Shaping a minibinder for a phage tail terminator protein

The starting design is a 92-residue minibinder set against the strands and loops of a phage tail terminator protein from uncultured Lamprocystis sp.

Target sequence: MTATPLREHWWGCAAALEDRIRTLLPAGWRVTQSKDLAGILDQAQQVDTVHLVPLGTAVVQSNARGAISTMTQRWGLVFAVAAAGDLTGARQRDRAGPVIPTVLTGLMGWSPQAGWGPLSLAAAPGADVATESFAYYPFAFEVTAVLTA

Starting binder: SKKKAEKLAKIYIKEAKKRGLDGLGYGSISDDDHKFFLEVFIELVDEDLGSDEIIEVMKGLFKALKVSSDDRDRFLNILAETLNRYEEAERR

Folding the sequences together gives this model.
């Protein structure tokens, strides 16, 4: 999947991000897009899954006439694994432990292209979450692009 | 003007060196390099320069920072398209 420029699609890097994550993931893992962080909890039956979540877009800089702006967009990556019967959390961590760094390092410095800059690891959108059935490990990336009127 | 563009190129090259930017990064230009190049581009749009002069300033900066030819071409194509759209909007 190739990226679409920001001007043509506000989330034009999403398909490229999803494809890159899919390439990085080991067998048995999936990547899917989710509307927001709360929506991931509604999909709690999905294990061994990375959720790709848009977390918003901000203006970094505009020219004096306001016709050209640099935009930074945040994307959440939430790793979901089964937690049922995991008294110490060791199985959760063993399942996610090798996958998280593989995906993060495979994205750090990588560019979706089409006017999107290289990804930079950013502050996580929230703390780790565990329910009786699932554990979630959240991370975030920033990506920058130019927008023209 | 050509003289203004050359002066600005020298200023931005000096600024890049002050920030420790070398045009290299993880597999391509770094996020810091990319953000700096966009910052320079935005500032140049506000100067009394034509699009060709802006592109020449950016080329000089890339060359001075030893940005790879592939990265130069990709970034310059985006900047040129951006300038074309900006000029079209100004005519309306």
């Amino acid at each position: 999947m190739t990226a679409t420029p920001l001007r043509e699609h506000w989330w034009g890097c999403a398909a490229a991000l999803e494809d890159r994550i899919r390439t990085l993931l080991p067998a048995g893992w999936r990547v899917t897009q989710s509307k927001d962080l709360a929506g991931i909890l509604d999909q709690a039956q999905q294990v061994d899954t990375v959720h790709l979540v848009p977390l918003g877009t901000a203006v970094v800089q505009s020219n004096a006439r306001g016709a050209i702006s640099t935009m930074t967009q945040r994307w959440g990556l939430v790793f979901a694994v089964a937690a049922a019967g995991d008294l110490t959390g060791a199985r959760q961590r063993d399942r996610a432990g090798p996958v998280i760094p593989t995906v993060l390092t495979g994205l750090m410095g990588w560019s979706p292209q089409a006017g999107w800059g290289p990804l930079s690891l950013a502050a996580a959108p929230g703390a780790d979450v565990a329910t009786e059935s699932f554990a979630y490990y959240p991370f975030a990336f920033e990506v920058t692009a130019v927008l023209t009127a | 003007s050509k003289k203004k563009a050359e002066k600005l190129a020298k200023i931005y090259i000096k600024e890049a060196k002050k920030r420790g930017l070398d045009g290299l990064g993880y597999g391509s230009i770094s996020d810091d390099d990319h953000k700096f190049f966009l910052e320079v581009f935005i500032e140049l749009v506000d100067e009394d320069l034509g699009s060709d002069e802006i592109i020449e300033v950016m080329k000089g900066l890339f060359k001075a920072l030893k940005v790879s030819s592939d990265d130069r071409d990709r970034f310059l194509n985006i900047l040129a398209e951006t300038l074309n759209r900006y000029e079209e909007a100004e005519r309306r």

Every structure and binding outcome here is computed, with no experimental support.

On binder helix 2, D31 and H34 meet the target loop bearing P118 and S120, while F41, I42 and V45 gather around target I68. Binder helix 4 also reaches that isoleucine, through T82 and Y86. Mutations always refer to the binder, and each candidate is compared with its parent, the best design so far.

The first candidate combines E6→K, I42→L and V45→I. E6, on helix 1, has no lasting target contact; I42 and V45 touch target N63 and I68, and I42 also meets target Q61. How would you characterise the impact on the bound state?

Result: It is predicted to be greatly destabilised, with no reliable placement on the target. Even conservative swaps alter shape, but no single mutation can be blamed.

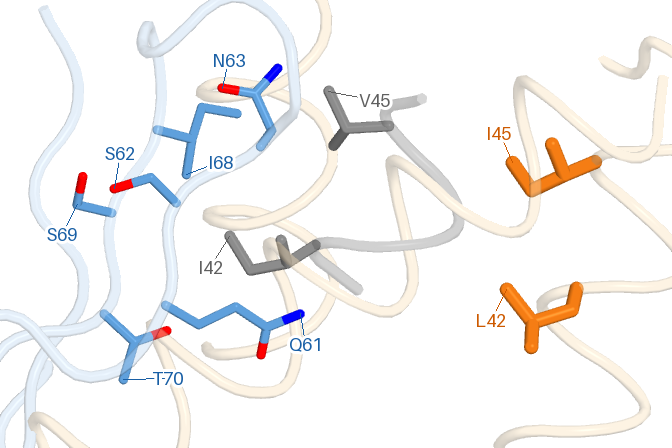
I42→L and V45→I on the parent's pose near target Q61, N63 and I68, with old side chains gray, new ones orange and target residues blue. In every panel, a dashed line is a polar contact in that particular model; only those that persist from model to model count as bonds in the text.

Loop residue Y26 rests on target G109, helix 2's L38 grazes target T70 and T144, and T82 contacts target I68 and T148. Any binding penalty from combining Y26→L, L38→K and T82→I?

Result: Yes, a large predicted penalty, and the pose becomes uncertain. Burying lysine's charge may be costly, though its effect is not isolated.

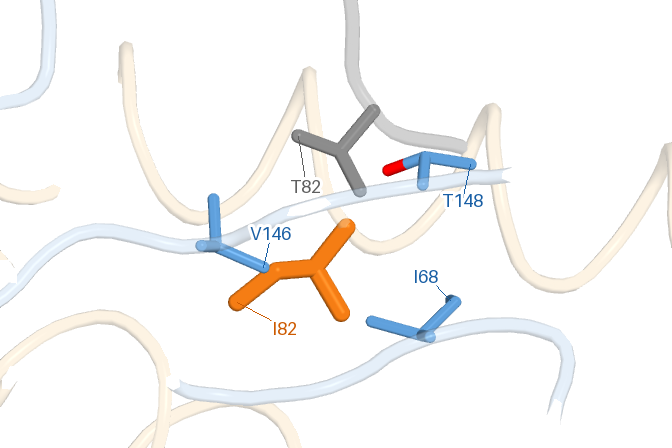
T82→I on the parent's pose, beside target I68, V146 and T148.

F41 touches target I68, helix 4's I78 meets target G115, and Y86 lies against target A67 and I68. Is a candidate with F41→V, I78→F and Y86→K predicted to improve on the parent?

Result: No, a long step backward, without a dependable pose. Losing both aromatic rings around target I68 could contribute, as could crowding at binder position 78.

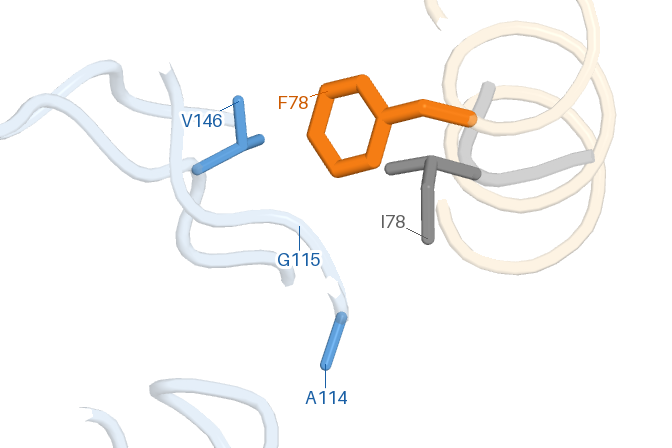
I78→F beside target A114, G115 and V146.

D31 sits against target S120 and hydrogen-bonds to it. Is D31→N expected to increase affinity?

Result: No; a decrease is expected, and the binder's placement is unclear. Asparagine has a similar size but replaces the carboxylate with a neutral amide, suggesting that charge or hydrogen-bond acceptance matters.

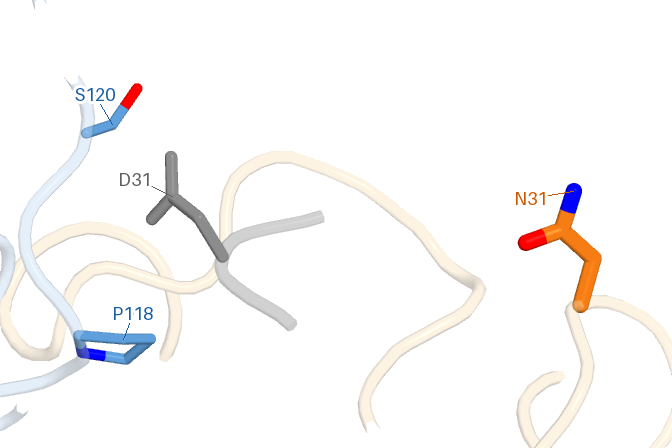
D31→N on the parent's pose, near target P118 and S120.

E43, on helix 2, only brushes target Q61. What does E43→D do to binding strength?

Result: Predicted strength is essentially unaffected, so the parent stays. D43 hydrogen-bonds to target Q61, binder L38 settles against target T70, and binder E90 forms a salt bridge with target R65. Extra contacts need not bring a gain.

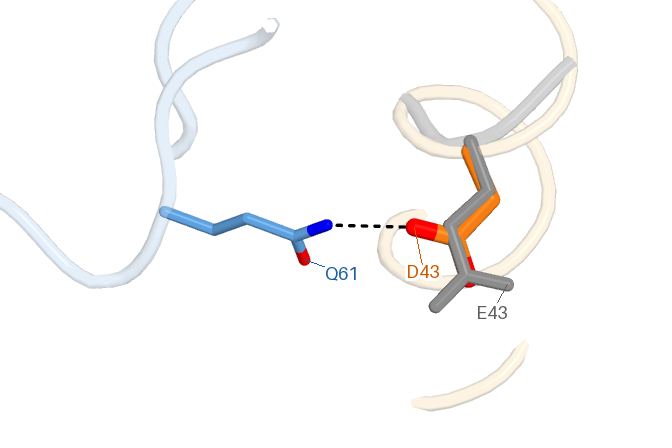
E43→D beside target Q61.

H34 lies against target G117, P118 and T144. Does H34→L strengthen or weaken the complex?

Result: It sharply weakens the modelled complex, leaving no trustworthy pose. This glycine and proline surface may suit a flat ring better than a branched chain.

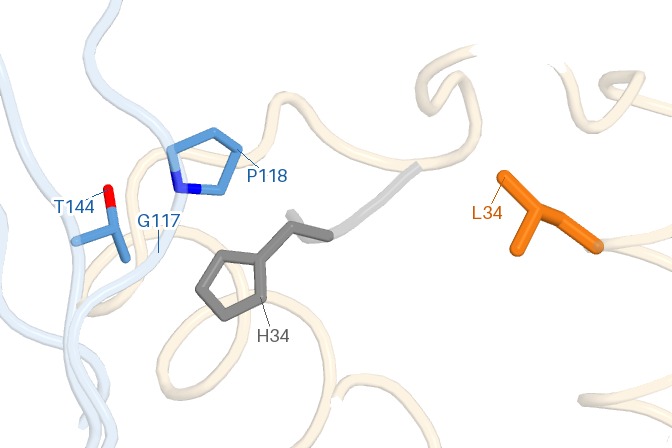
H34→L on the parent's pose, with target G117, P118 and T144.

S30, in the loop before helix 2, skims target P118. How does S30→T affect the bound state?

Result: It is predicted to be stabilised, and T30 is carried forward. Threonine still only skims the proline. Binder E90 gains a salt bridge to target R65, but that also appears without benefit with E43→D, so the contacts leave this gain unexplained.

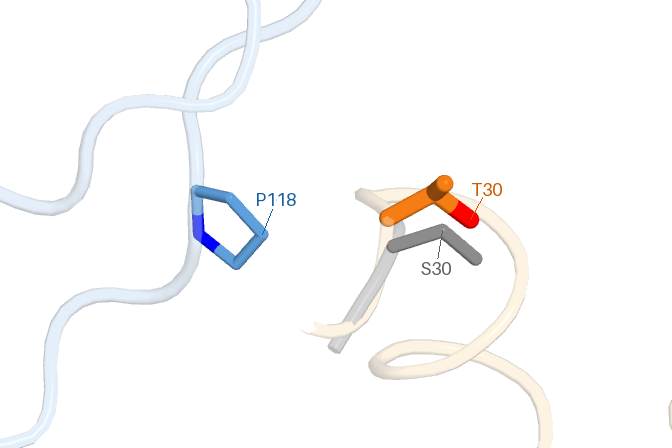
S30→T beside target P118.

A89, on helix 4, just reaches target A149. Any binding penalty from A89→Y?

Result: None; it is a predicted bonus, and Y89 joins the parent. Tyrosine rests on target A67 and A149, while binder Y86 gains a hydrogen bond to target N63. The ring probably covers nonpolar surface beyond alanine's reach.

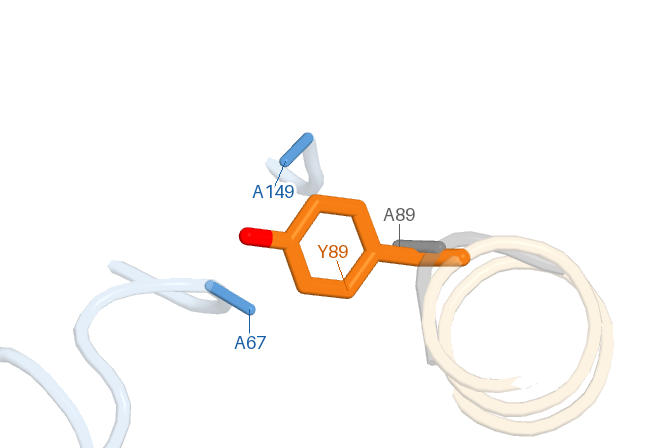
A89→Y with target A67 and A149.

H34 still contacts target G117, P118 and T144. Is H34→F predicted to improve on the parent?

Result: Yes, an improvement, and F34 is kept. It touches the same residues; binder D31 gains a hydrogen bond to target T144, and binder Y86 loses its bond to target N63. Given leucine's result, ring shape seems to matter more than hydrophobicity alone.

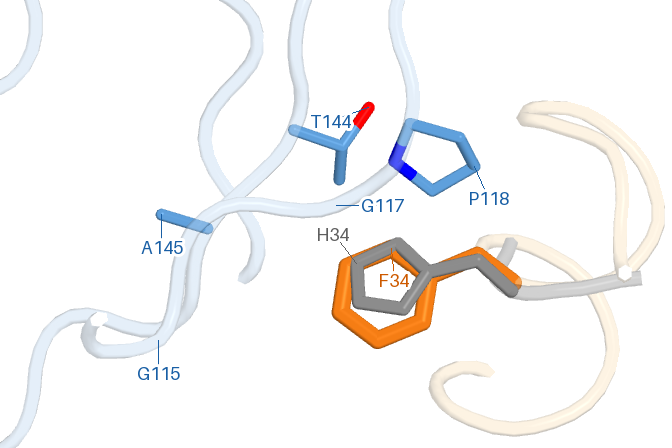
H34→F near target G117, P118 and T144.

R74, on helix 4, hydrogen-bonds to target S111. Is R74→Y expected to increase affinity?

Result: Yes, an increase is expected, and Y74 is retained. It lies against target Q113 and G115 and hydrogen-bonds to the backbone of target G115 and W116. A rigid ring tipped with a hydroxyl plausibly suits this loop, where glycine leaves the backbone accessible.

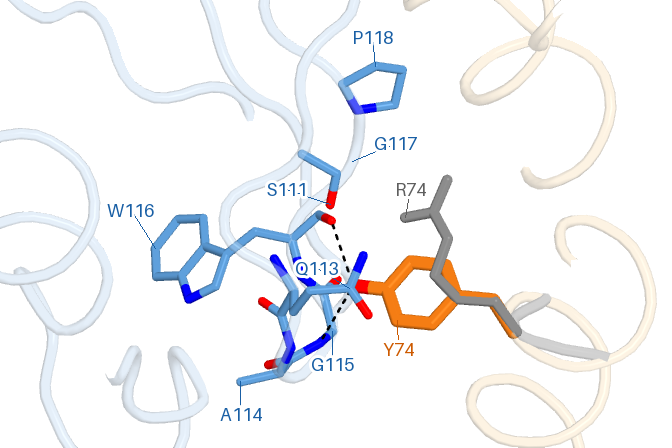
R74→Y beside target S111 and Q113 through P118.

D31 now hydrogen-bonds to target S120 and T144, close to the like charge of target E142. What is the impact of D31→E on binding strength?

Result: Predicted strength falls steeply, and no convincing pose emerges. Glutamate's extra length may disrupt those bonds or worsen the repulsion. Together with D31→N, this suggests that both short reach and a carboxylate matter.

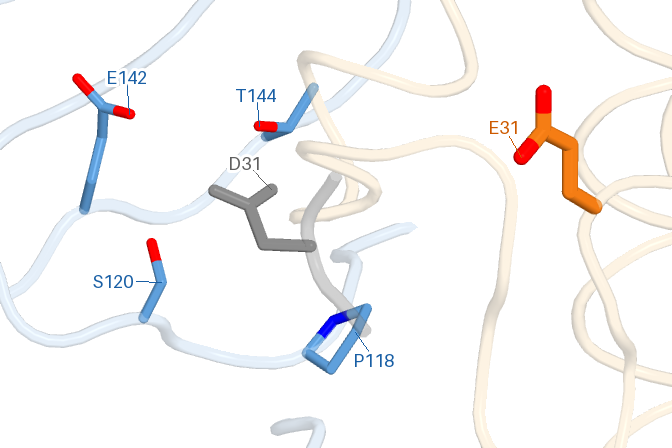
D31→E on the parent's pose, near target S120, E142 and T144.

Along helix 2, F34 covers target G117, P118 and T144, E39 meets target Q61, and V45 touches target N63 and I68. Do F34→L, E39→L and V45→N together strengthen or weaken the complex?

Result: They are predicted to weaken it greatly, leaving its arrangement in doubt. F34→L is a suspect, given the earlier leucine there, but a polar asparagine beside target I68 could also hurt.

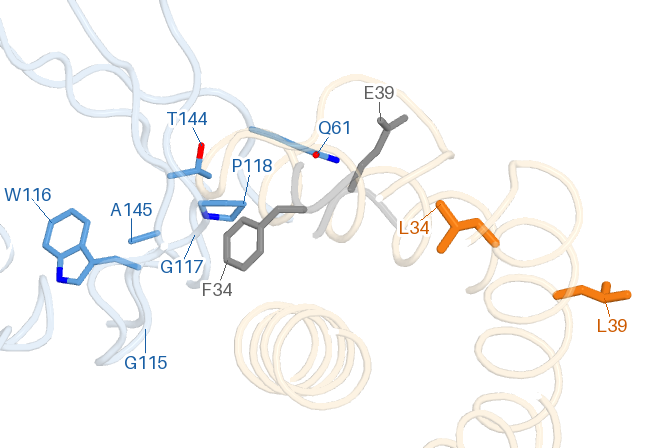
F34→L and E39→L on the parent's pose, near target Q61, G117, P118 and T144.

T82 nestles against target I68 and T148. How would you characterise the impact of T82→S on the bound state?

Result: The computed bound state is strongly destabilised, with no reliable pose. Serine keeps the hydroxyl but lacks the methyl group, which probably supplies important packing.

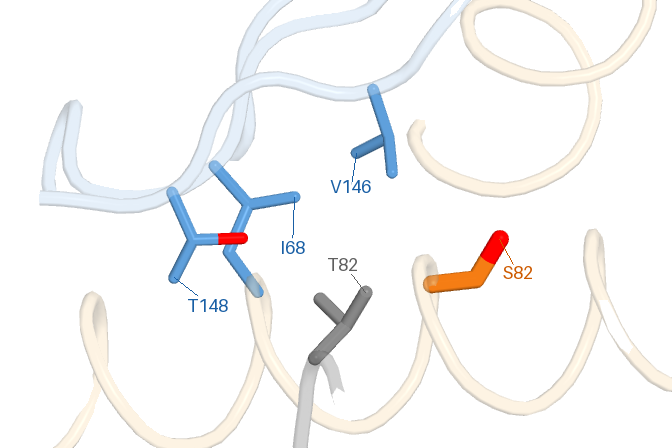
T82→S on the parent's pose, with target I68, V146 and T148.

Y74 leans on target Q113 and G115 and bonds to that loop's backbone. Any binding penalty from Y74→K?

Result: Yes, a heavy predicted penalty. The binder sits differently, and K74 has no persistent target contact. Like arginine, lysine is flexible and positive, and apparently cannot reproduce tyrosine's fit.

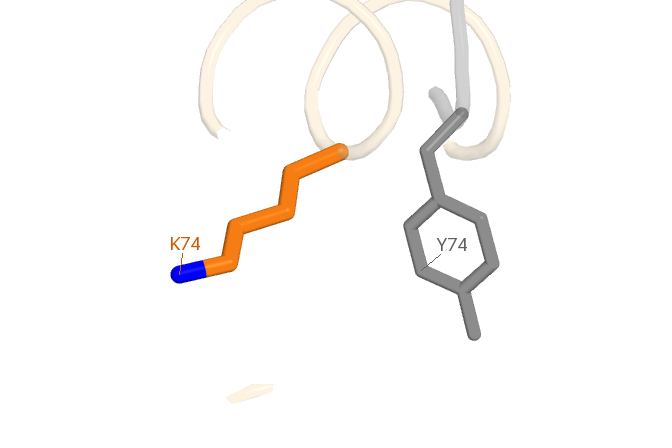
Y74→K, with the parent laid onto the candidate's pose.

Loop residue G23 and helix 4's E81 have no regular target partners, while I42 touches target Q61, N63 and I68. Is a candidate with G23→D, I42→L and E81→D predicted to improve on the parent?

Result: Yes, an improvement, and all three are kept. Neither new aspartate engages the target steadily, while L42 adds target S62 to its contacts. Binder I29 now meets target P118, and binder K35 leaves target T144. Binder D31 trades its packing and side-chain bond with target S120 for a backbone hydrogen bond, and touches target E142. Credit cannot be divided, but leucine, also present in the first candidate, is evidently tolerated in this setting.

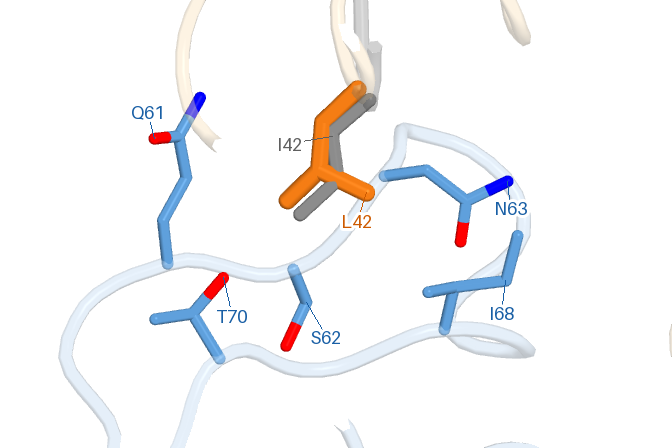
I42→L among target Q61, S62, N63, I68 and T70.

This candidate is the best overall, carrying G23→D, S30→T, H34→F, I42→L, R74→Y, E81→D and A89→Y. Its interface is confidently modelled, and its predicted binding is far better than the starting design's.

Final binder: SKKKAEKLAKIYIKEAKKRGLDDLGYGSITDDDFKFFLEVFLELVDEDLGSDEIIEVMKGLFKALKVSSDDRDYFLNILADTLNRYEEYERR

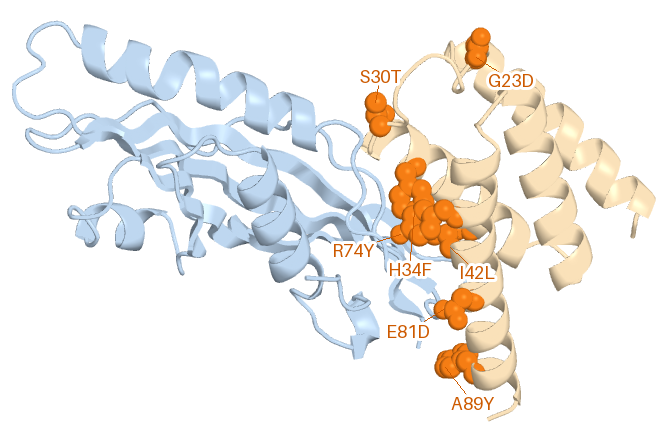
The final complex, with the target pale blue, the binder pale orange and the mutated side chains as orange spheres.

Against this target, the predictions favour an interface carried by binder helices 2 and 4, with well-placed rings: phenylalanine at 34 over target G117 and P118, tyrosine at 74 along the backbone of target Q113 to W116, and tyrosine at 89 against target A67 and A149. They also favour aspartate at binder position 31 and threonine at 30 and 82.

Binder L42, V45, T82 and Y86 surround target I68 with largely nonpolar surface. Binder K35 and E90 form salt bridges to target E142 and R65 respectively, and binder D46 hydrogen-bonds to target N63, although no candidate mutates these three.

The predictions argue against leucine at binder position 34, asparagine or glutamate at 31, lysine at 74 and serine at 82. Stripping nonpolar side chains from around target I68 also looks risky, though for binder positions 41, 45 and 86 the evidence comes only from combined mutations.